Interviewer: The target is a DUF2442 domain-containing protein from Dyadobacter.

Target sequence: MLFQADDFEVEFEGMKVAIKVMNLAGRTVFQLTFPDGRKPLIISRSKVFDGHKVWMSIPEGRQSEAIPIGAKIVEHFQNTKSQ

Starting minibinder sequence: SESEAEQLARLVRLGARYERGEDGKDALAFPSPELRRAYRRLLRRVYREARRQVPGITRRTLVRILQ

In silico complex, binder last:
């Protein structure tokens, strides 16, 4: 069974980033909270005009964090499914 | 209930079919002025709520999330 979208953590750059699953305008998005005090970030996996999906950051400009953390989020759900 | 976010999402998908301009910079195109007006009205309303939930979100980002 697929694990319900409760809070969890992922490892990124040697720290545990807290992930909160949210709904925004009918879409699932993720709020990232960092233990090192950097500002929280919302990320969403969104479709670009050519049909590929990318991770976007809210606010814009932190996609270098959104992409690797987004990959960890996908991995988390895949691992939770195997449990 | 009121499904303004769902209505907006449908209009975004419709508008995206006609416009694939430079990297999707809010260049959605609509087949009629009525649909463009409905899109603008719904975007304003849905964006106001989205901004309350996620400070810092832009209309452009919201539209991309809905595509």
């Amino acid at each position: 069974m697929l694990f319900q979208a409760d809070d969890f953590e992922v490892e990124f750059e040697g720290m545990k980033v807290a992930i909160k699953v949210m709904n925004l305008a009918g879409r699932t998005v993720f709020q990232l909270t960092f233990p090192d005090g950097r500002k929280p970030l919302i990320i969403s996996r969104s479709k670009v005009f050519d049909g590929h999906k990318v991770w976007m950051s809210i606010p814009e400009g932190r996609q270098s964090e959104a992409i690797p953390i987004g990959a960890k989020i996908v991995e988390h759900f895949q691992n939770t499914k195997s449990q | 209930s009121e499904s303004e976010a769902e209505q907006l999402a449908r209009l975004v998908r419709l508008g995206a079919r006609y416009e694939r301009g430079e990297d999707g910079k809010d260049a959605l195109a609509f087949p009629s002025p009525e649909l463009r007006r409905a899109y603008r009205r719904l975007l304003r309303r849905v964006y106001r709520e989205a901004r309350r939930q996620v400070p810092g979100i832009t209309r452009r980002t919201l539209v991309r999330i809905l595509q």

Designer: All structures and binding effects here are computed predictions, not experimental measurements.

Interviewer: The first mutant has tryptophan in place of Tyr18, a residue in the binder's first helix with no steady target contact. Is this a gain-of-affinity mutation?

Designer: No, predicted affinity is about unchanged, so the starting design remains the parent. The larger ring reaches target Phe49, but that contact apparently adds little.

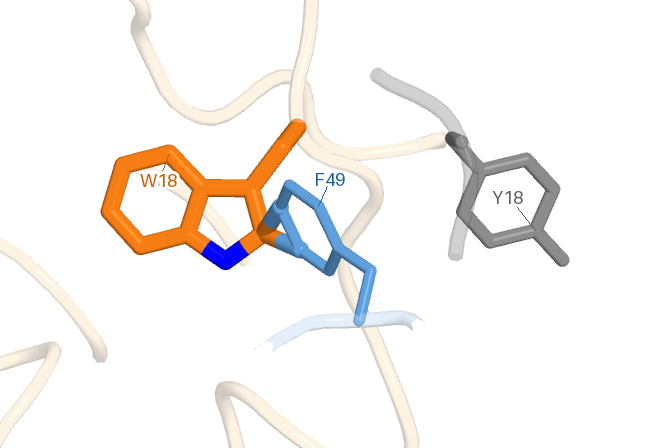
Tryptophan (orange) in place of binder Tyr18 (gray) beside target Phe49 (blue), with the parent laid onto the new pose. Each close-up shows one of several predicted models, with close polar atoms joined by dashes; the text counts only contacts that most of the models share.

Interviewer: Binder Arg64, in the third helix, rests against target Met56. How does tyrosine in its place look for binding?

Designer: Unremarkable, with predicted binding much the same. Tyrosine keeps the Met56 contact and adds target Phe49. Its ring may stand in for the hydrocarbon stretch of arginine.

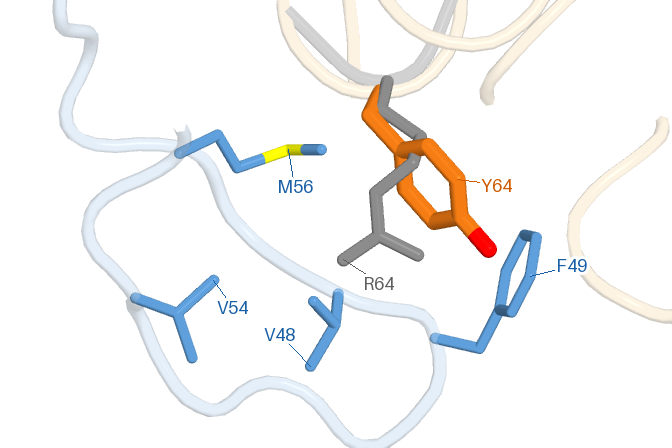
Tyrosine in place of binder Arg64, with target Val48, Phe49, Val54 and Met56.

Interviewer: Ala50, in the binder's second helix, only grazes target Leu24. Does isoleucine in its place reduce affinity?

Designer: Yes, predicted affinity falls sharply, and the mutant has no reliable placement on the target. There may be too little room for a larger, branched side chain.

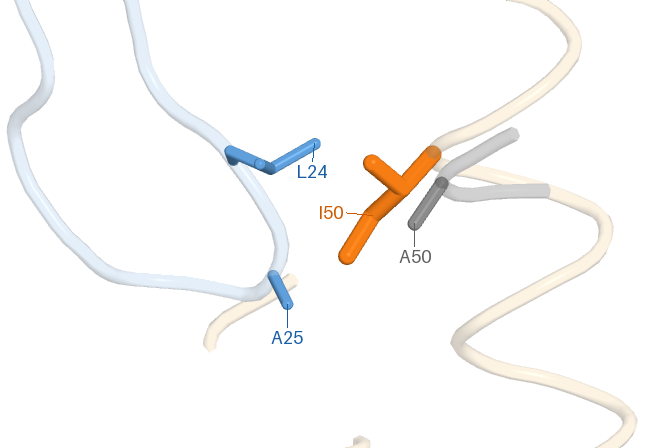
Isoleucine in place of binder Ala50, laid onto the parent's pose near target Leu24 and Ala25.

Interviewer: Binder Arg13, in the first helix, sits near another positive charge, target Arg27. Does glycine in its place make a better or a worse binder?

Designer: Neither; it is predicted to stay comparable. Glycine removes the like-charge pairing and makes no lasting contact. Perhaps the repulsion is mild, or glycine's cost to the helix offsets the relief.

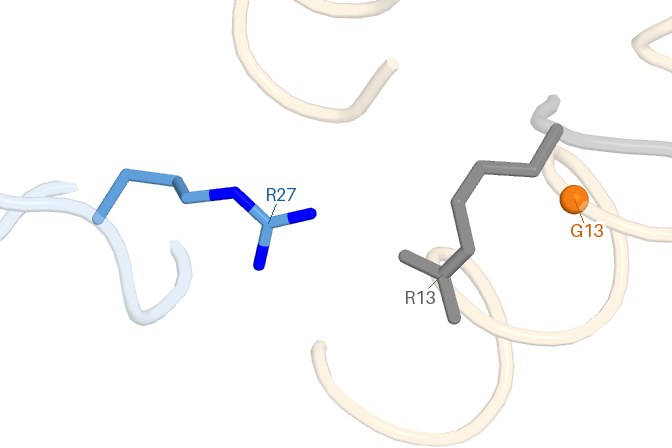
Glycine in place of binder Arg13, with target Arg27.

Interviewer: Binder Arg60, in the third helix, forms a salt bridge with target Glu60. Does leucine in its place gain affinity?

Designer: No, computed affinity is about level. The bridge is gone and leucine finds no steady partner, which suggests this charge pair contributes little overall.

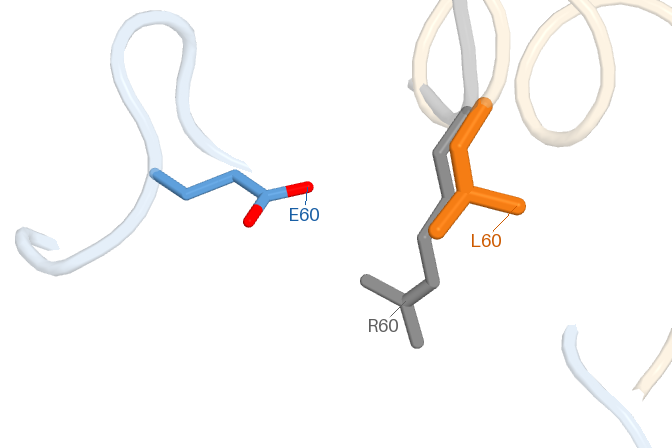
Leucine in place of binder Arg60, with target Glu60.

Interviewer: Leu62, in the same binder helix, just brushes target Ala25. How does alanine in its place look?

Designer: Poor; predicted binding deteriorates greatly, and no convincing complex emerges. So faint a contact doesn't explain that. Leucine may instead support the binder's own fold.

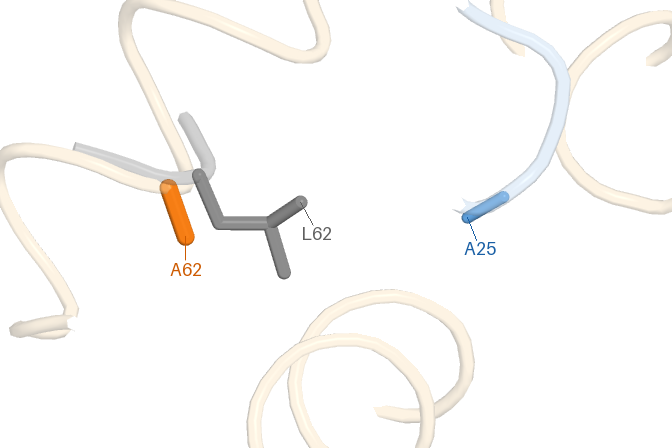
Alanine in place of binder Leu62, with target Ala25.

Interviewer: Gly56, in the loop between the binder's second and third helices, scarcely meets target Ile58. Does alanine in its place reduce affinity?

Designer: No, predicted affinity increases, and this mutant becomes the parent. Ala56 settles against target Pro59, while binder Gln53 gains a hydrogen bond to the backbone of target Asn23. The added methyl group probably suits the nonpolar proline ring and may also steady the loop.

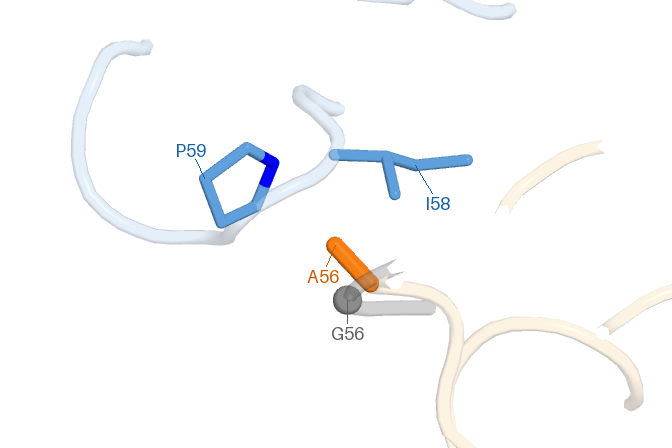
Alanine in place of binder Gly56, with target Ile58 and Pro59.

Interviewer: Binder Leu35, in the second helix, has no persistent target contact. Is the binder better or worse with aspartate there?

Designer: Neither; the prediction is comparable to the parent's. Aspartate doesn't engage the target either, so the charge is probably too distant to matter.

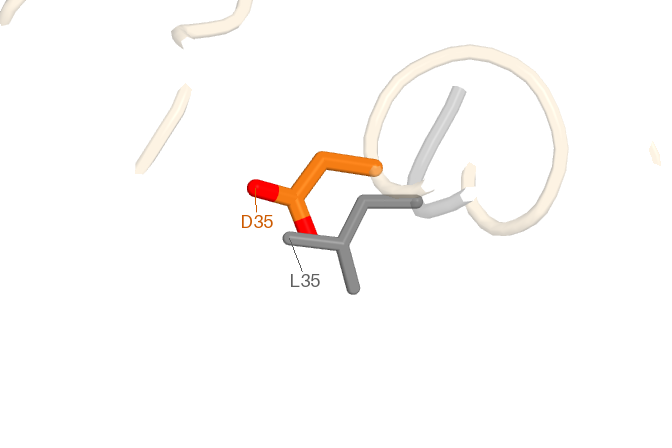
Aspartate in place of binder Leu35, with no target residue near enough to draw.

Interviewer: The binder's loop residue Val54 nestles against target Leu24, Ile42 and Ile58. Is aspartate in its place a gain-of-affinity mutation?

Designer: No, it greatly reduces predicted affinity and leaves the binding arrangement uncertain. A charge among those hydrophobic side chains would likely give up water without finding a polar partner.

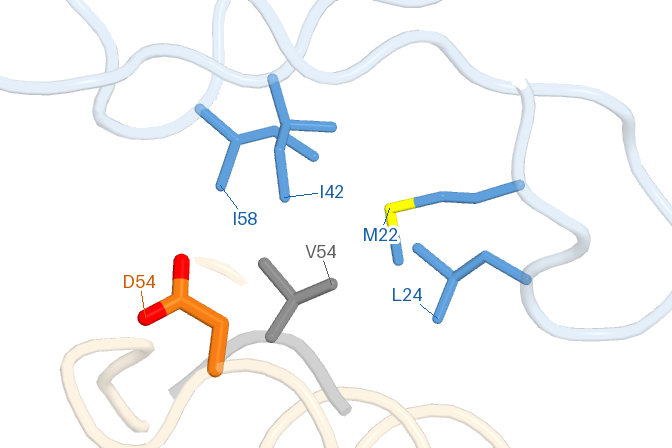
Aspartate in place of binder Val54, laid onto the parent's pose with target Met22, Leu24, Ile42 and Ile58.

Interviewer: How does glutamine look in place of binder Arg64, which lies against target Met56?

Designer: Poor; modelled binding is far weaker, with no dependable pose. Glutamine may offer methionine less nonpolar surface than arginine or tyrosine does, though that hardly explains so large a loss.

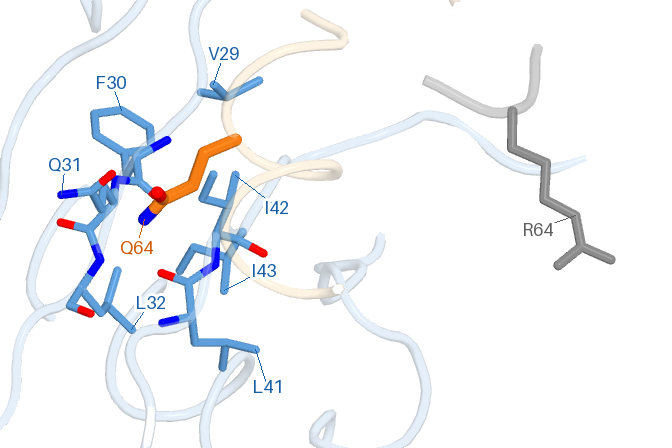
Glutamine in place of binder Arg64, laid onto the parent's pose, with target residues including Val29, Gln31 and Ile42.

Interviewer: Isoleucine in place of binder Ala50 comes up again, now alongside Ala56. Ala50 still only skims target Leu24. Does the mutation reduce affinity here?

Designer: Yes, expected affinity drops steeply, again without a trustworthy pose. The changed loop apparently makes no extra room.

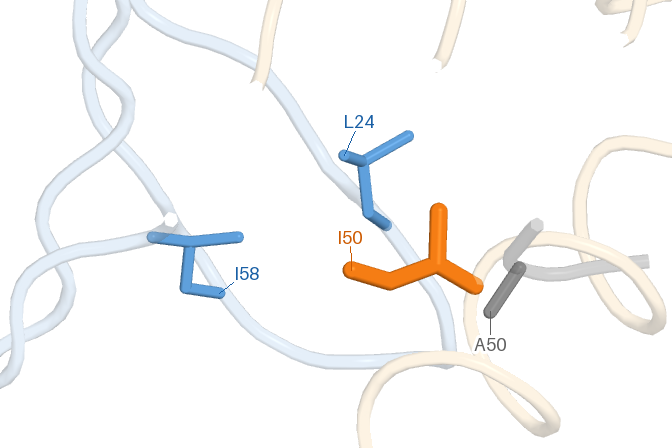
Isoleucine in place of binder Ala50, with target Leu24 and Ile58.

Interviewer: Binder Gln53, in the second helix, contacts target Leu24 and hydrogen-bonds to the backbone of target Asn23. Does serine in its place make a better or a worse binder?

Designer: A far worse binder, by prediction, with no clear docking position. Serine can form hydrogen bonds, but is probably too short to preserve either interaction.

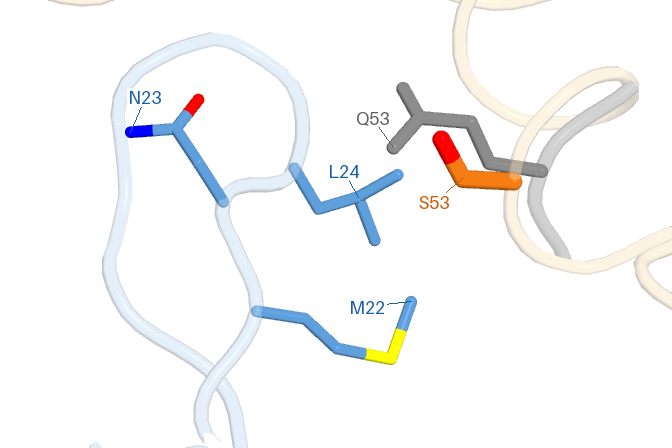
Serine in place of binder Gln53, laid onto the parent's pose with target Met22, Asn23 and Leu24.

Interviewer: Does phenylalanine in place of binder Ala50, at the edge of target Leu24, gain affinity?

Designer: No, predicted affinity is much lower, and the complex is poorly defined. An aromatic ring can pair well with leucine, but here it likely cannot fit.

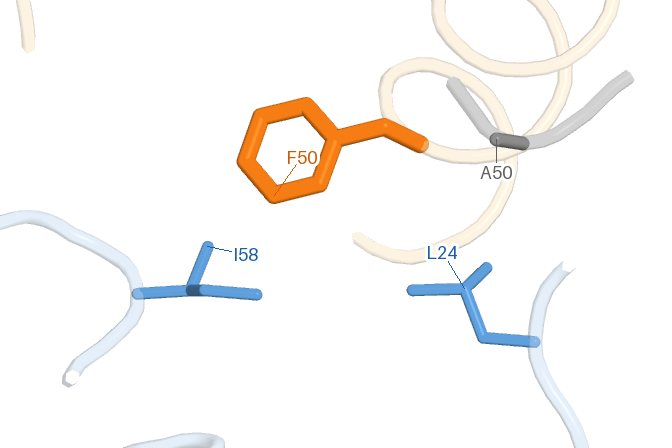
Phenylalanine in place of binder Ala50, laid onto the parent's pose with target Leu24 and Ile58.

Interviewer: Lys25, in the loop after the binder's first helix, has no stable target contact. How does methionine in its place look?

Designer: Poor; computed binding deteriorates badly. The binder shifts on the target, yet methionine makes no steady contact either, so contacts at this position don't explain the loss.

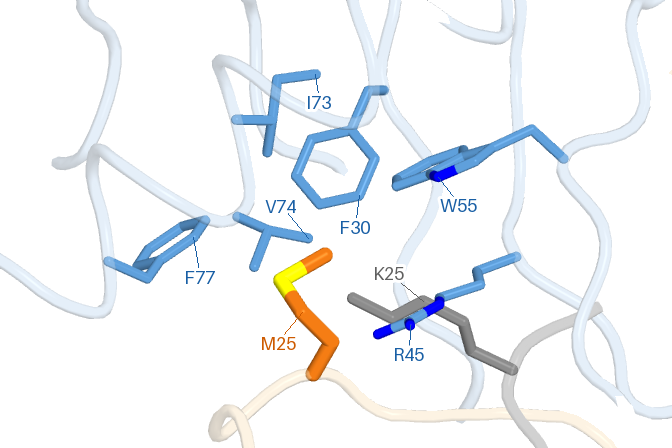
Methionine in place of binder Lys25, with the parent laid onto the new pose and target residues including Phe30, Trp55 and Phe77.

Interviewer: Does valine in place of binder Ala50, which lightly touches target Leu24, reduce affinity?

Designer: Yes, modelled affinity decreases greatly, and no credible pose remains. Even this modest enlargement seems too much, and valine also suits a helix less well than alanine.

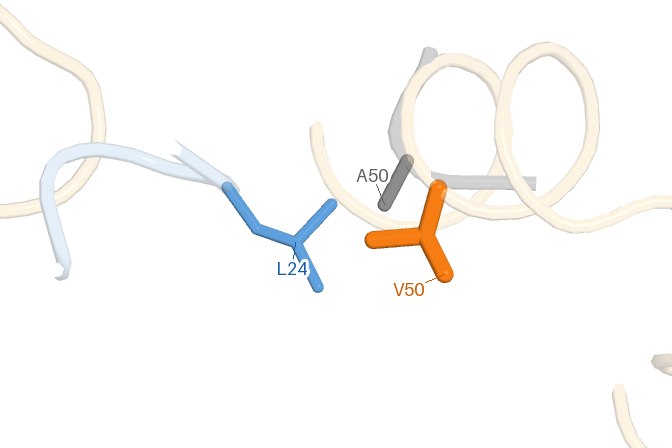
Valine in place of binder Ala50, laid onto the parent's pose beside target Leu24.

Interviewer: Binder Arg64 still leans on target Met56. Is the binder better or worse with valine there?

Designer: Neither; predicted binding stays comparable. Valine retains the Met56 contact. Taken with tyrosine and glutamine, this suggests nonpolar surface matters here more than length or positive charge.

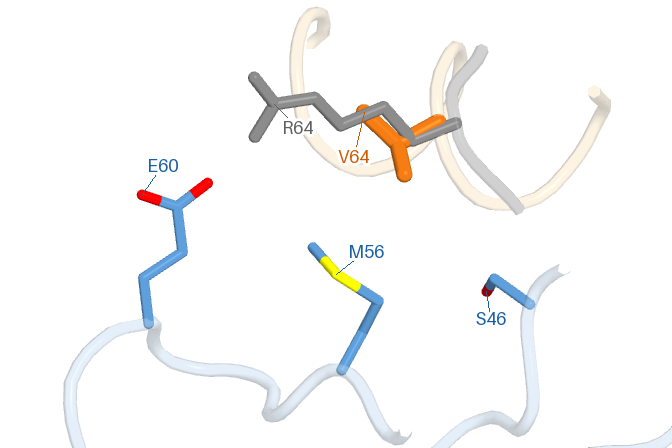
Valine in place of binder Arg64, with target Ser46, Met56 and Glu60.

Interviewer: Is leucine in place of binder Ala50, with its glancing contact to target Leu24, a gain-of-affinity mutation?

Designer: No, it sharply reduces computed affinity, and the binder cannot be placed with confidence. Leucine favors helices, so size is the likeliest problem it shares with isoleucine, phenylalanine and valine.

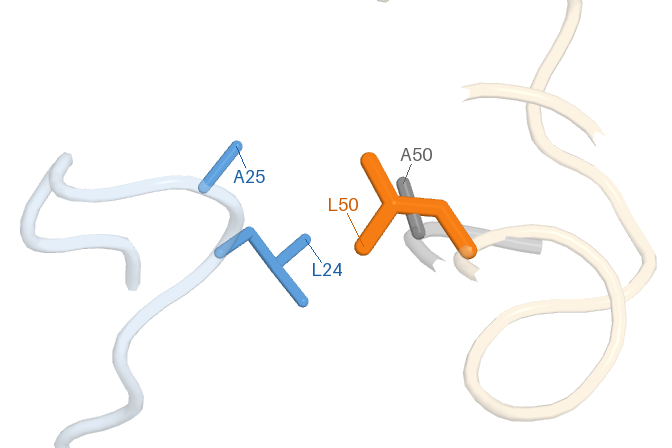
Leucine in place of binder Ala50, with target Leu24 and Ala25.

Interviewer: How does methionine look in place of binder Gln53, which meets the target at Leu24 and the Asn23 backbone?

Designer: Poor; predicted binding deteriorates, though less than with serine. Methionine keeps the Leu24 contact but loses the hydrogen bond. Glutamine's length and its amide both appear to contribute.

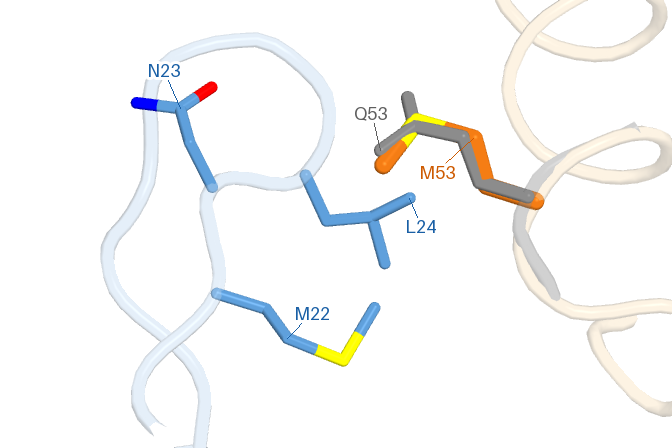
Methionine in place of binder Gln53, with target Met22, Asn23 and Leu24.

Interviewer: Binder Thr61, in the third helix, touches target Ile58 and hydrogen-bonds to target Glu60. Does glutamine in its place reduce affinity?

Designer: No, predicted affinity increases, and the mutation is carried forward. Gln61 keeps Ile58, adds target Met56, and trades the Glu60 bond for one to the backbone of target Ser57. Binder Ile65 now reaches Met56 too. The longer side chain probably lies along the nonpolar surface while bringing its amide to the target strand.

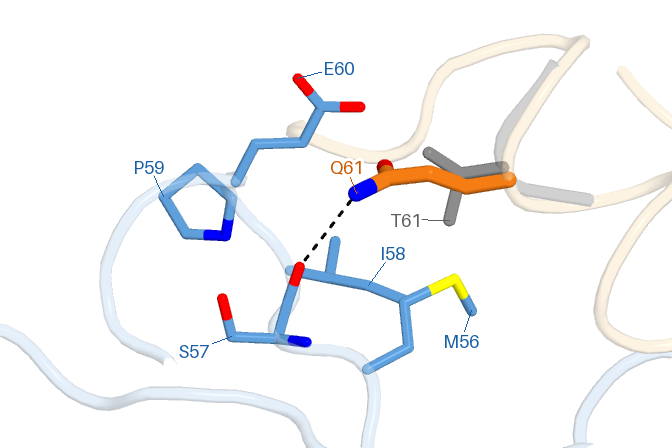
Glutamine in place of binder Thr61, with target Met56, Ser57, Ile58, Pro59 and Glu60.

Interviewer: Which design is best overall?

Designer: The one with alanine in place of Gly56 and glutamine in place of Thr61. It is predicted to bind far better than the starting design, with a confidently modelled interface.

Final sequence: SESEAEQLARLVRLGARYERGEDGKDALAFPSPELRRAYRRLLRRVYREARRQVPAITRRQLVRILQ

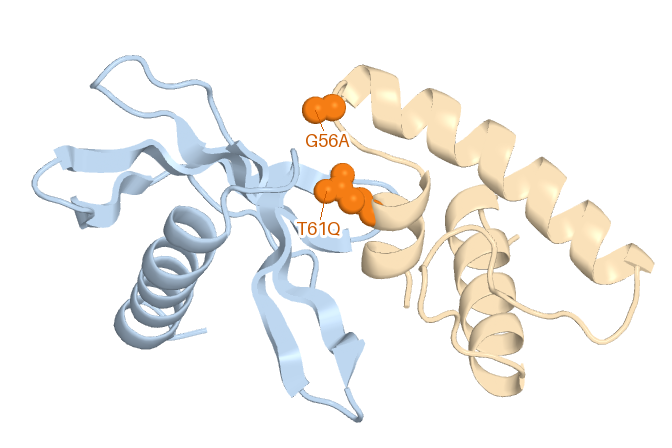
The whole final complex, with the target pale blue, the binder pale orange, and the side chains of binder Ala56 and Gln61 as orange spheres.

Interviewer: What does this target want from a binder?

Designer: The predictions favor close nonpolar contact with its strands, joined by hydrogen bonds to its backbone. On the binder, that means hydrophobic Val54 against target Leu24 and Ile42, small Ala50 beside Leu24, and Ala56 against target Pro59. Glutamines at binder positions 53 and 61 supply both packing and hydrogen bonds, reaching the backbone of target Asn23 and Ser57 respectively. Binder position 64 seems to need nonpolar surface for target Met56, which arginine, tyrosine or valine can provide. Binder Ile65 and Leu66 hold target Arg27 through packing and backbone hydrogen bonds, though no mutant tests them.

The predictions disfavor enlarging binder Ala50, putting aspartate at 54, replacing Gln53 with serine or methionine, and placing glutamine at 64. They also favor keeping binder Leu62 and Lys25, so a residue with little target contact should not be assumed free to change.